Interviewer: What is the target?

Designer: It is a flavodoxin-like domain-containing protein from Actinomycetota, possibly just one domain of it. The site combines helices, loops and a short stretch of strand, with hydrophobic patches among charged side chains.

Interviewer: The target sequence is: MKVLVATGSKYGSTRELGAVIGEVLREDGFEVDVEDACDVLSVTYYDAVVIGSAVYGGLWRRDAAELIRDHLIELRHREVYMFSAGMETVVRPGQRLDEADALATDVGARTHQRFPGALDYDRLNVGEKAIIRALNPPKGDFRDFAAVRKWAGDVSAQLRAVASV

The starting minibinder, of 77 residues, is: SSPRSELYRRLAEARFDEIAAIAEDPRQLEVADALREGFERVAAAGLDDDEQRDIAERLGMVLDIIIMEIERERAAR

The predicted pose of the binder on its target:
Amino acid sequence: MKVLVATGSKYGSTRELGAVIGEVLREDGFEVDVEDACDVLSVTYYDAVVIGSAVYGGLWRRDAAELIRDHLIELRHREVYMFSAGMETVVRPGQRLDEADALATDVGARTHQRFPGALDYDRLNVGEKAIIRALNPPKGDFRDFAAVRKWAGDVSAQLRAVASV
Amino acid sequence: SSPRSELYRRLAEARFDEIAAIAEDPRQLEVADALREGFERVAAAGLDDDEQRDIAERLGMVLDIIIMEIERERAAR
């Protein structure tokens, strides 16, 4: 069974979660490609796809959302798992992700998991950094890699169950 | 306006309204007001939905950081 793990992130914090998911699945014997969402040209060679994105202001990254929209028909015939990573999970854990949840429904995703993210300060431009620095923002990486590994194990178990039928 | 541009506007306005409701530092309010004015000018510029999404993502990142700072300051009291 061949699996794609694709992430919507211009920078490393959410991509690292994708890498960990890929590690767990490979350790469990799956053939796994780990890619940035913007680099994915086709999903047709995969039996299952894990798609994740950073969340900013309640929105997925455009490249991750486009991957789903541009490949919707093909993805609906595969096992699809989704995850979102953002500071909103830390600050407002009950907040809805209307866009991502609609995408999950459209593609027939098995699950849409939420994880705490990291503050990607280095991704800010000079003007944004100046604004944020004036406010003395909290610094931190709130990612819970143990939770991510556990979820990847749950995905692995579901895929094994599907493959044995 | 399109359903997508309306979503982006609604998400930003909810965050501006939250900051106005919970900020106690005048500096936080001044920054948020400036960002709202800038966003309103951009929204009036006739950008397509993808351009508006890119702006909404960047704005949302800044606003979420501001909200997180305000809430952490409030919890520390």
């Amino acid at each position: 069974m061949k699996v794609l793990v694709a992430t919507g992130s211009k920078y490393g914090s959410t991509r690292e979660l994708g890498a960990v998911i890929g590690e767990v699945l490979r350790e469990d014997g799956f053939e796994v490609d780990v890619e940035d969402a913007c680099d994915v040209l086709s999903v047709t060679y995969y039996d299952a796809v894990v798609i994740g994105s950073a969340v900013y202001g309640g929105l997925w990254r455009r490249d991750a959302a486009e991957l789903i929209r541009d490949h919707l028909i093909e993805l609906r015939h595969r096992e699809v798992y989704m995850f979102s990573a953002g500071m909103e999970t830390v600050v407002r854990p009950g907040q809805r992700l209307d866009e991502a949840d609609a995408l999950a429904t459209d593609v027939g995703a098995r699950t849409h998991q939420r994880f705490p993210g990291a503050l990607d300060y280095d991704r800010l431009n000079v003007g944004e950094k100046a604004i944020i620095r004036a406010l003395n923002p909290p610094k931190g990486d709130f990612r819970d890699f143990a939770a991510v590994r556990k979820w990847a194990g749950d995905v692995s178990a579901q895929l094994r169950a599907v493959a044995s039928v | 306006s399109s359903p997508r541009s309306e979503l982006y506007r609604r998400l930003a306005e909810a965050r501006f309204d939250e900051i106005a409701a919970i900020a106690e530092d005048p500096r936080q309010l001044e920054v948020a007001d400036a960002l709202r004015e800038g966003f309103e000018r951009v929204a009036a510029a006739g950008l397509d939905d993808d351009e508006q999404r890119d702006i909404a993502e960047r704005l949302g990142m800044v606003l979420d950081i501001i909200i997180m700072e305000i809430e952490r300051e409030r919890a520390a009291r």

How should we read the results?

Designer: All structures and binding outcomes here are computational estimates, and none has been measured. Each step edits the current lead, the best design so far, which stays in place unless outperformed.

Interviewer: The first step is p.Tyr8Met, in the binder's first helix. What happens?

Designer: It is predicted to impair binding. Tyr8 rests against the target's Leu59, while the methionine variant has no reliable docked arrangement. A flexible chain may be a poor substitute for the broad ring.

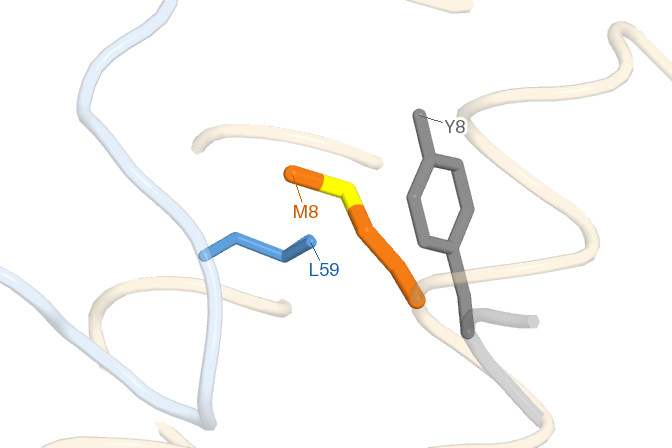
The p.Tyr8Met edit beside target Leu59, with the old side chain gray, the new one orange and target residues blue. These views use one predicted model apiece and draw its polar contacts as dashes; the text goes by what most predictions agree on, which may be fewer bonds.

Interviewer: What about p.Asp50Ser, in the third helix?

Designer: The modelled interaction is essentially unchanged. Asp50 forms a salt bridge with target Arg62 but lies near the like-charged Glu66. Serine only grazes Arg62, so losing an attraction and a repulsion may cancel out.

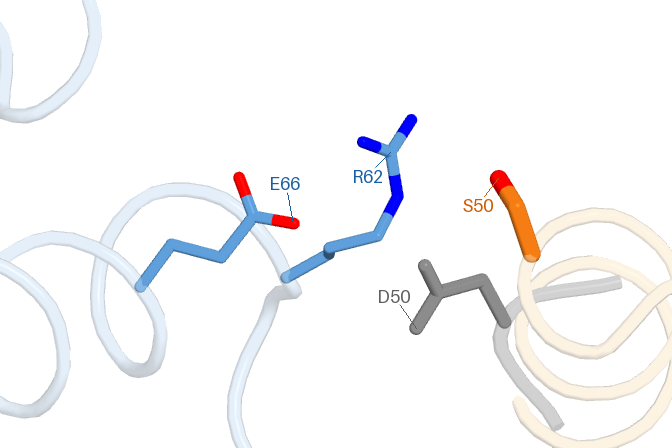
The p.Asp50Ser edit with target Arg62 and Glu66.

Interviewer: And p.Tyr8Gln?

Designer: It underperforms in silico. Tyrosine's contact with target Leu59 gives way to an uncertain pose. With both methionine and glutamine falling short, I infer that the ring matters.

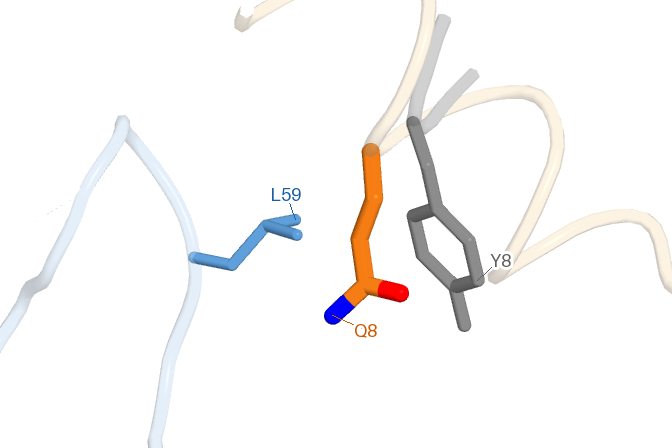
The p.Tyr8Gln edit beside target Leu59.

Interviewer: How do p.Leu11His and p.Arg27Tyr do together?

Designer: The modelled interaction gets weaker. In the first helix, Leu11 lies against target Gly58 and Leu59; in the second, Arg27 hydrogen-bonds to the backbone of target Ala134. The variant cannot be placed reliably. Polar histidine may suit that loop poorly, but either edit could be responsible.

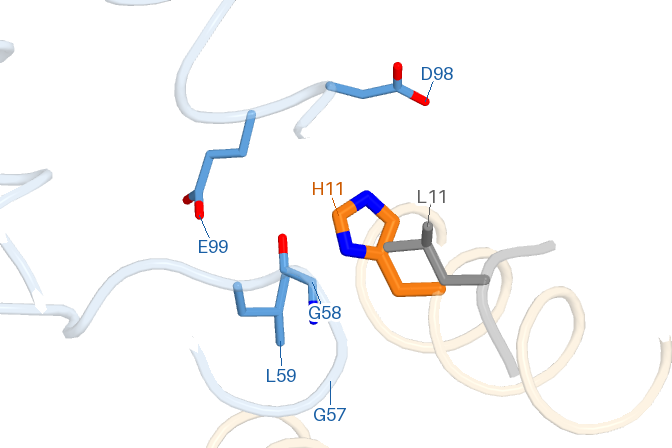
The p.Leu11His edit with target Gly57, Gly58, Leu59, Asp98 and Glu99.

Interviewer: Next is p.Arg53Pro, in the third helix.

Designer: That is predicted to impair binding. Arg53 hydrogen-bonds to the target's Trp60 backbone, leans on Arg62 and pairs with Glu99. Proline yields no dependable pose, plausibly because it lacks the backbone hydrogen a helix needs and cannot make those polar contacts.

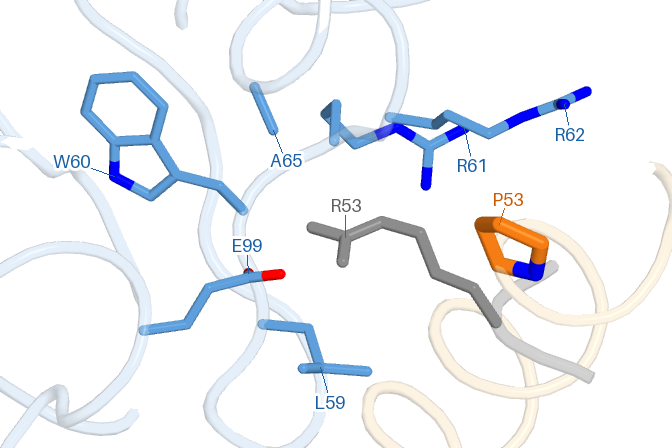
The p.Arg53Pro variant laid onto the earlier design's pose, with target Leu59, Trp60, Arg61, Arg62 and Glu99.

Interviewer: What follows from p.Val62Lys with p.Asp64Tyr?

Designer: The modelled interaction gets much weaker, and the docking is uncertain. Binder Val62 sits against target Glu128 and Ile132, while Asp64 hydrogen-bonds to the target's Gly57 backbone. Charge beside isoleucine or bulk against the loop could each be costly; the pair doesn't separate them.

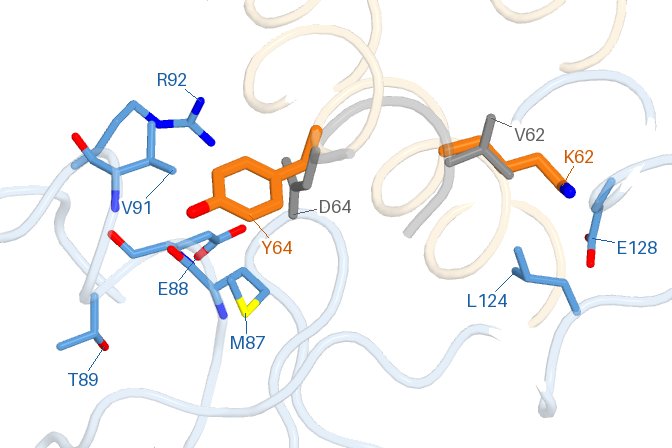
The p.Val62Lys and p.Asp64Tyr variant laid onto the earlier design's pose, with target residues including Met87, Glu88, Leu124 and Glu128.

Interviewer: And p.Gly60Asn, in the same helix?

Designer: It underperforms badly in silico, with no trustworthy pose. Binder Gly60 only brushes target Tyr56 and Gly57. Having no side chain may be what lets the helix approach so closely, leaving no room for asparagine.

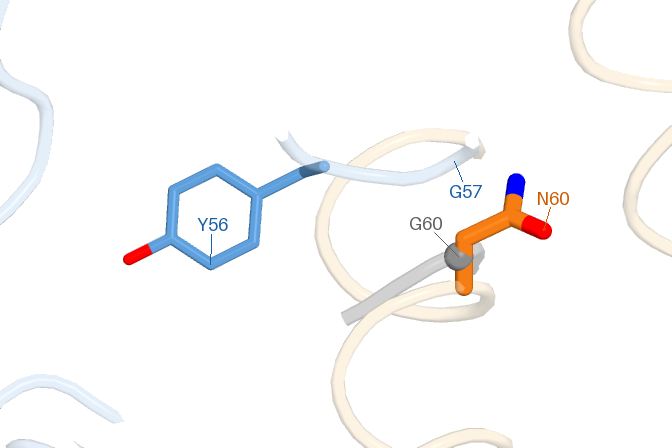
The p.Gly60Asn edit with target Tyr56 and Gly57.

Interviewer: What does p.Ile67Pro do?

Designer: It is predicted to impair binding severely. Ile67 makes only glancing contact with target Val91 and Arg92, yet the variant loses a credible pose. Proline probably distorts the helix that carries most of the interface.

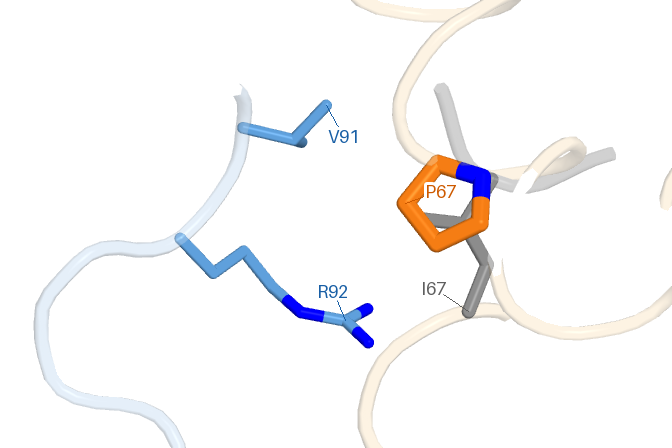
The p.Ile67Pro edit with target Val91 and Arg92.

Interviewer: How does p.Arg53His fare?

Designer: It outperforms by a wide margin in silico and becomes the current lead. Histidine keeps the Trp60 backbone hydrogen bond and Arg62 contact, and adds packing against target Leu59. The Glu99 salt bridge goes, but so does the like-charge encounter with target Arg69. A compact, mostly neutral ring may fit better among these arginines. Elsewhere, binder Arg4 pairs with target Glu66 and Leu7 meets Glu99, while the second helix loses contacts with Ala134 and Leu135.

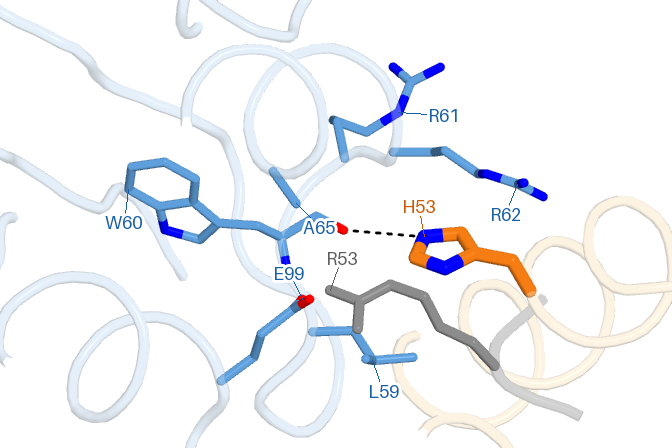
The p.Arg53His edit with target Leu59, Trp60, Arg61, Arg62 and Glu99.

Interviewer: Now p.Ala21Arg with p.Glu69Gln?

Designer: The pair performs about the same in silico and isn't kept. Position 21, in the first helix, has no lasting target contact either way. Binder Glu69 skims the target from Leu135 to Pro138, whereas glutamine packs against both and hydrogen-bonds to the Leu135 backbone. Salt bridges shift elsewhere, perhaps offsetting that.

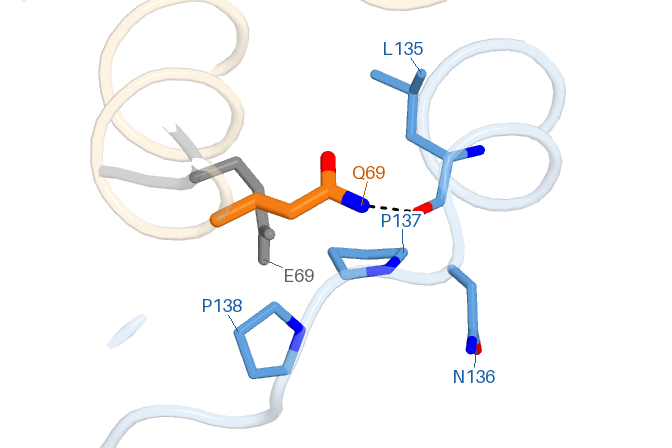
The p.Glu69Gln edit with target Leu135, Asn136, Pro137 and Pro138.

Interviewer: What about p.Asp64Gly with p.Glu69Lys?

Designer: The modelled interaction gets far weaker, with no convincing placement. Glycine removes the side chain that likely bonds to target Gly57 and can loosen a helix, while lysine reverses the charge near target Pro138. Both poor pairs involving Asp64 hint at its importance, though neither isolates it.

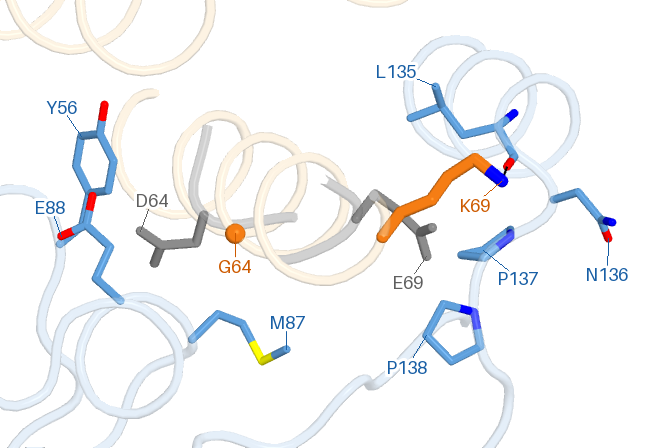
The p.Asp64Gly and p.Glu69Lys edits with target residues including Tyr56, Met87, Glu88 and Pro138.

Interviewer: And p.Arg72Glu, near the binder's end?

Designer: It is predicted to impair binding. Arginine grazes target Pro138 and glutamate sits more firmly against it, so the local contact doesn't explain the result. Farther away, binder Arg4 loses its salt bridge to target Glu66.

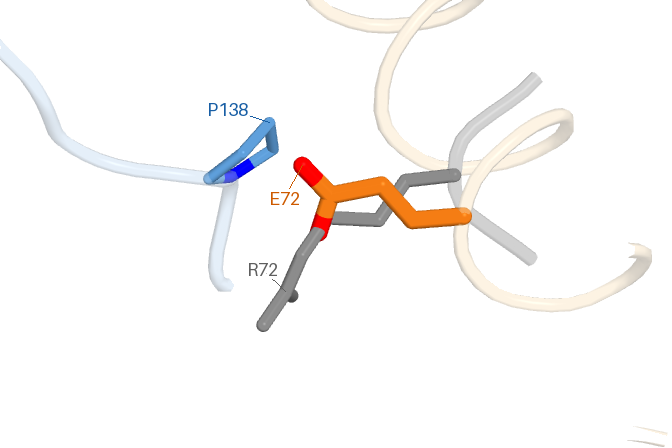
The p.Arg72Glu edit beside target Pro138.

Interviewer: Back in the first helix, what of p.Arg15Asn with p.Glu18Phe?

Designer: Together they are predicted to improve binding, and both enter the current lead. Arg15 touches target Gly57, pairs with Glu88 and bonds to the Leu97 backbone; asparagine instead hydrogen-bonds to the Gly57 backbone, Arg92 and Gln95. Phenylalanine trades Glu18's salt bridges with target Arg92 and Arg96 for packing against Arg92. Binder Tyr8 also gains a hydrogen bond to Glu99, and Val31 and Leu35 meet target Leu135 and Ile131. A short amide and a ring may suit this arginine-bearing loop, but neither can take sole credit.

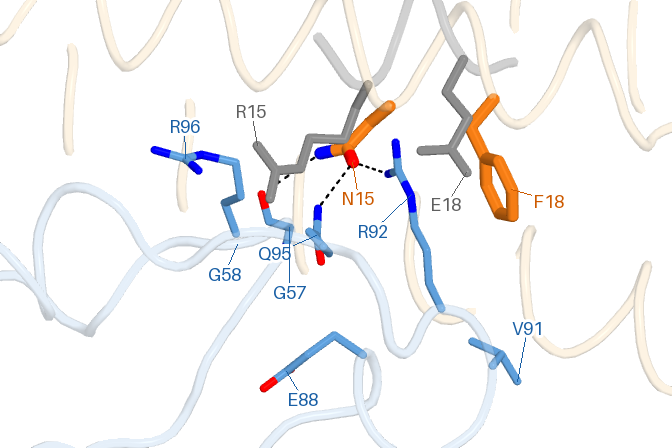
The p.Arg15Asn and p.Glu18Phe edits with target residues including Gly57, Glu88, Arg92, Gln95 and Arg96.

Interviewer: Then p.Leu63Val with p.Glu69Gln?

Designer: They underperform in silico. Binder Leu63 has no stable target contact, and valine just brushes Gly57 and Arg96. Glu69 now rests on target Leu135 and Pro138, but glutamine retains only Leu135. The recent gains at binder Tyr8, Val31 and Leu35 vanish, which may explain the decline.

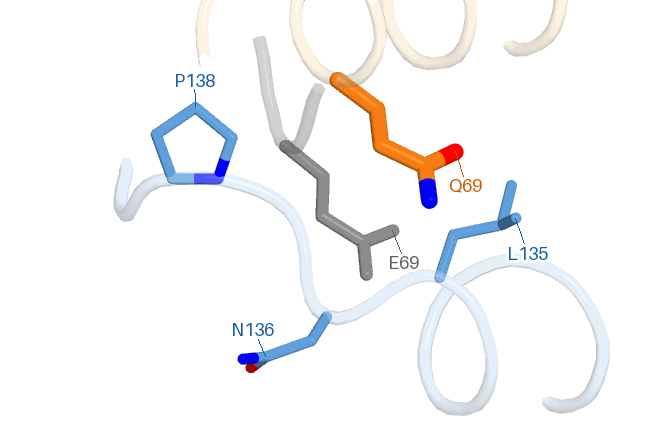
The p.Glu69Gln edit with target Leu135, Asn136 and Pro138.

Interviewer: What does p.Glu69Gln do alone?

Designer: The modelled interaction gets weaker, even though glutamine adds target Pro137 and a Leu135 backbone hydrogen bond to glutamate's contacts. The cost may lie elsewhere: binder Tyr8 loses its bond to Glu99, Leu35 leaves Ile131, and Asp50 loses its salt bridge with Arg62. Extra local contacts don't guarantee a better design.

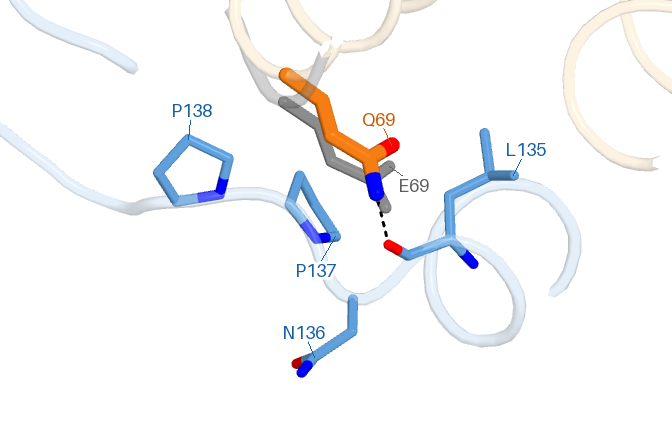
The p.Glu69Gln edit with target Leu135, Asn136, Pro137 and Pro138.

Interviewer: How about p.Arg4Met with p.Ile67Met?

Designer: This step is predicted to impair binding. Binder Arg4 lies against target Arg69 despite their like charges, and methionine there makes no lasting contact. Position 67 touches target Val91 with either residue. Tyr8 again loses its hydrogen bond, but I can't assign the decline to one edit.

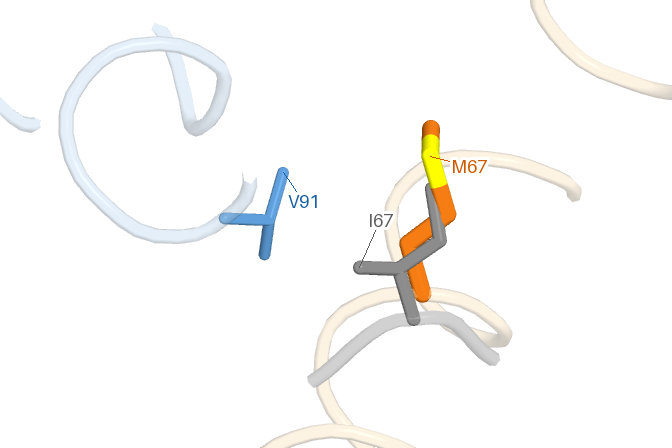
The p.Ile67Met edit beside target Val91.

Interviewer: And p.Met68Leu?

Designer: Predicted binding holds roughly steady, so Met68 stays. Methionine nestles among target Val91, Leu119, Pro138 and Phe142, and leucine keeps all but Val91. This greasy pocket seems to accept either.

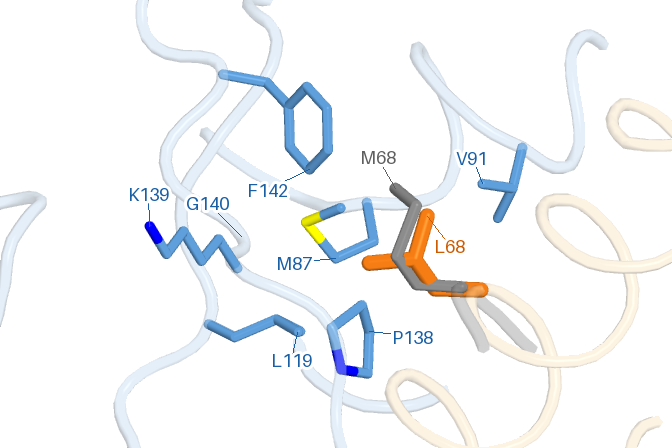
The p.Met68Leu edit with target residues including Val91, Leu119, Pro138 and Phe142.

Interviewer: Which design comes out best overall?

Designer: The one carrying p.Arg15Asn, p.Glu18Phe and p.Arg53His, which far outperforms the start in silico and has a confidently predicted interface. Its sequence is: SSPRSELYRRLAEANFDFIAAIAEDPRQLEVADALREGFERVAAAGLDDDEQHDIAERLGMVLDIIIMEIERERAAR

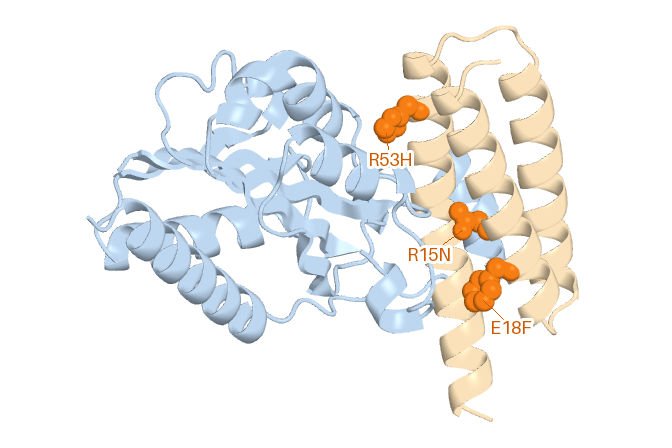
The final complex, with the target pale blue, the binder pale orange and side chains that differ from the start as orange spheres.

Interviewer: So what does this target want from a binder?

Designer: The predictions favor an unbroken third helix, with glycine at 60 and a compact histidine at 53 beside the target's Trp60 and Arg62. Binder Met61, Val62, Ile65, Ile66 and Met68 cover the largely hydrophobic surface around target Tyr56, Leu124, Ile132, Leu135 and Pro138, with leucine tolerated at 68. Binder Asp54, Glu57 and Arg58 complement target Arg62, Arg61 and Glu128, while Asp64 bonds to Gly57.

In the first helix, they favor tyrosine at 8 and leucine at 11 against target Leu59, plus asparagine at 15 with phenylalanine at 18 around Arg92. They argue against proline in the third helix, asparagine at 60, flexible replacements for Tyr8 and glutamate at 72. They also favor keeping Glu69 in the final design and, less certainly, Asp64.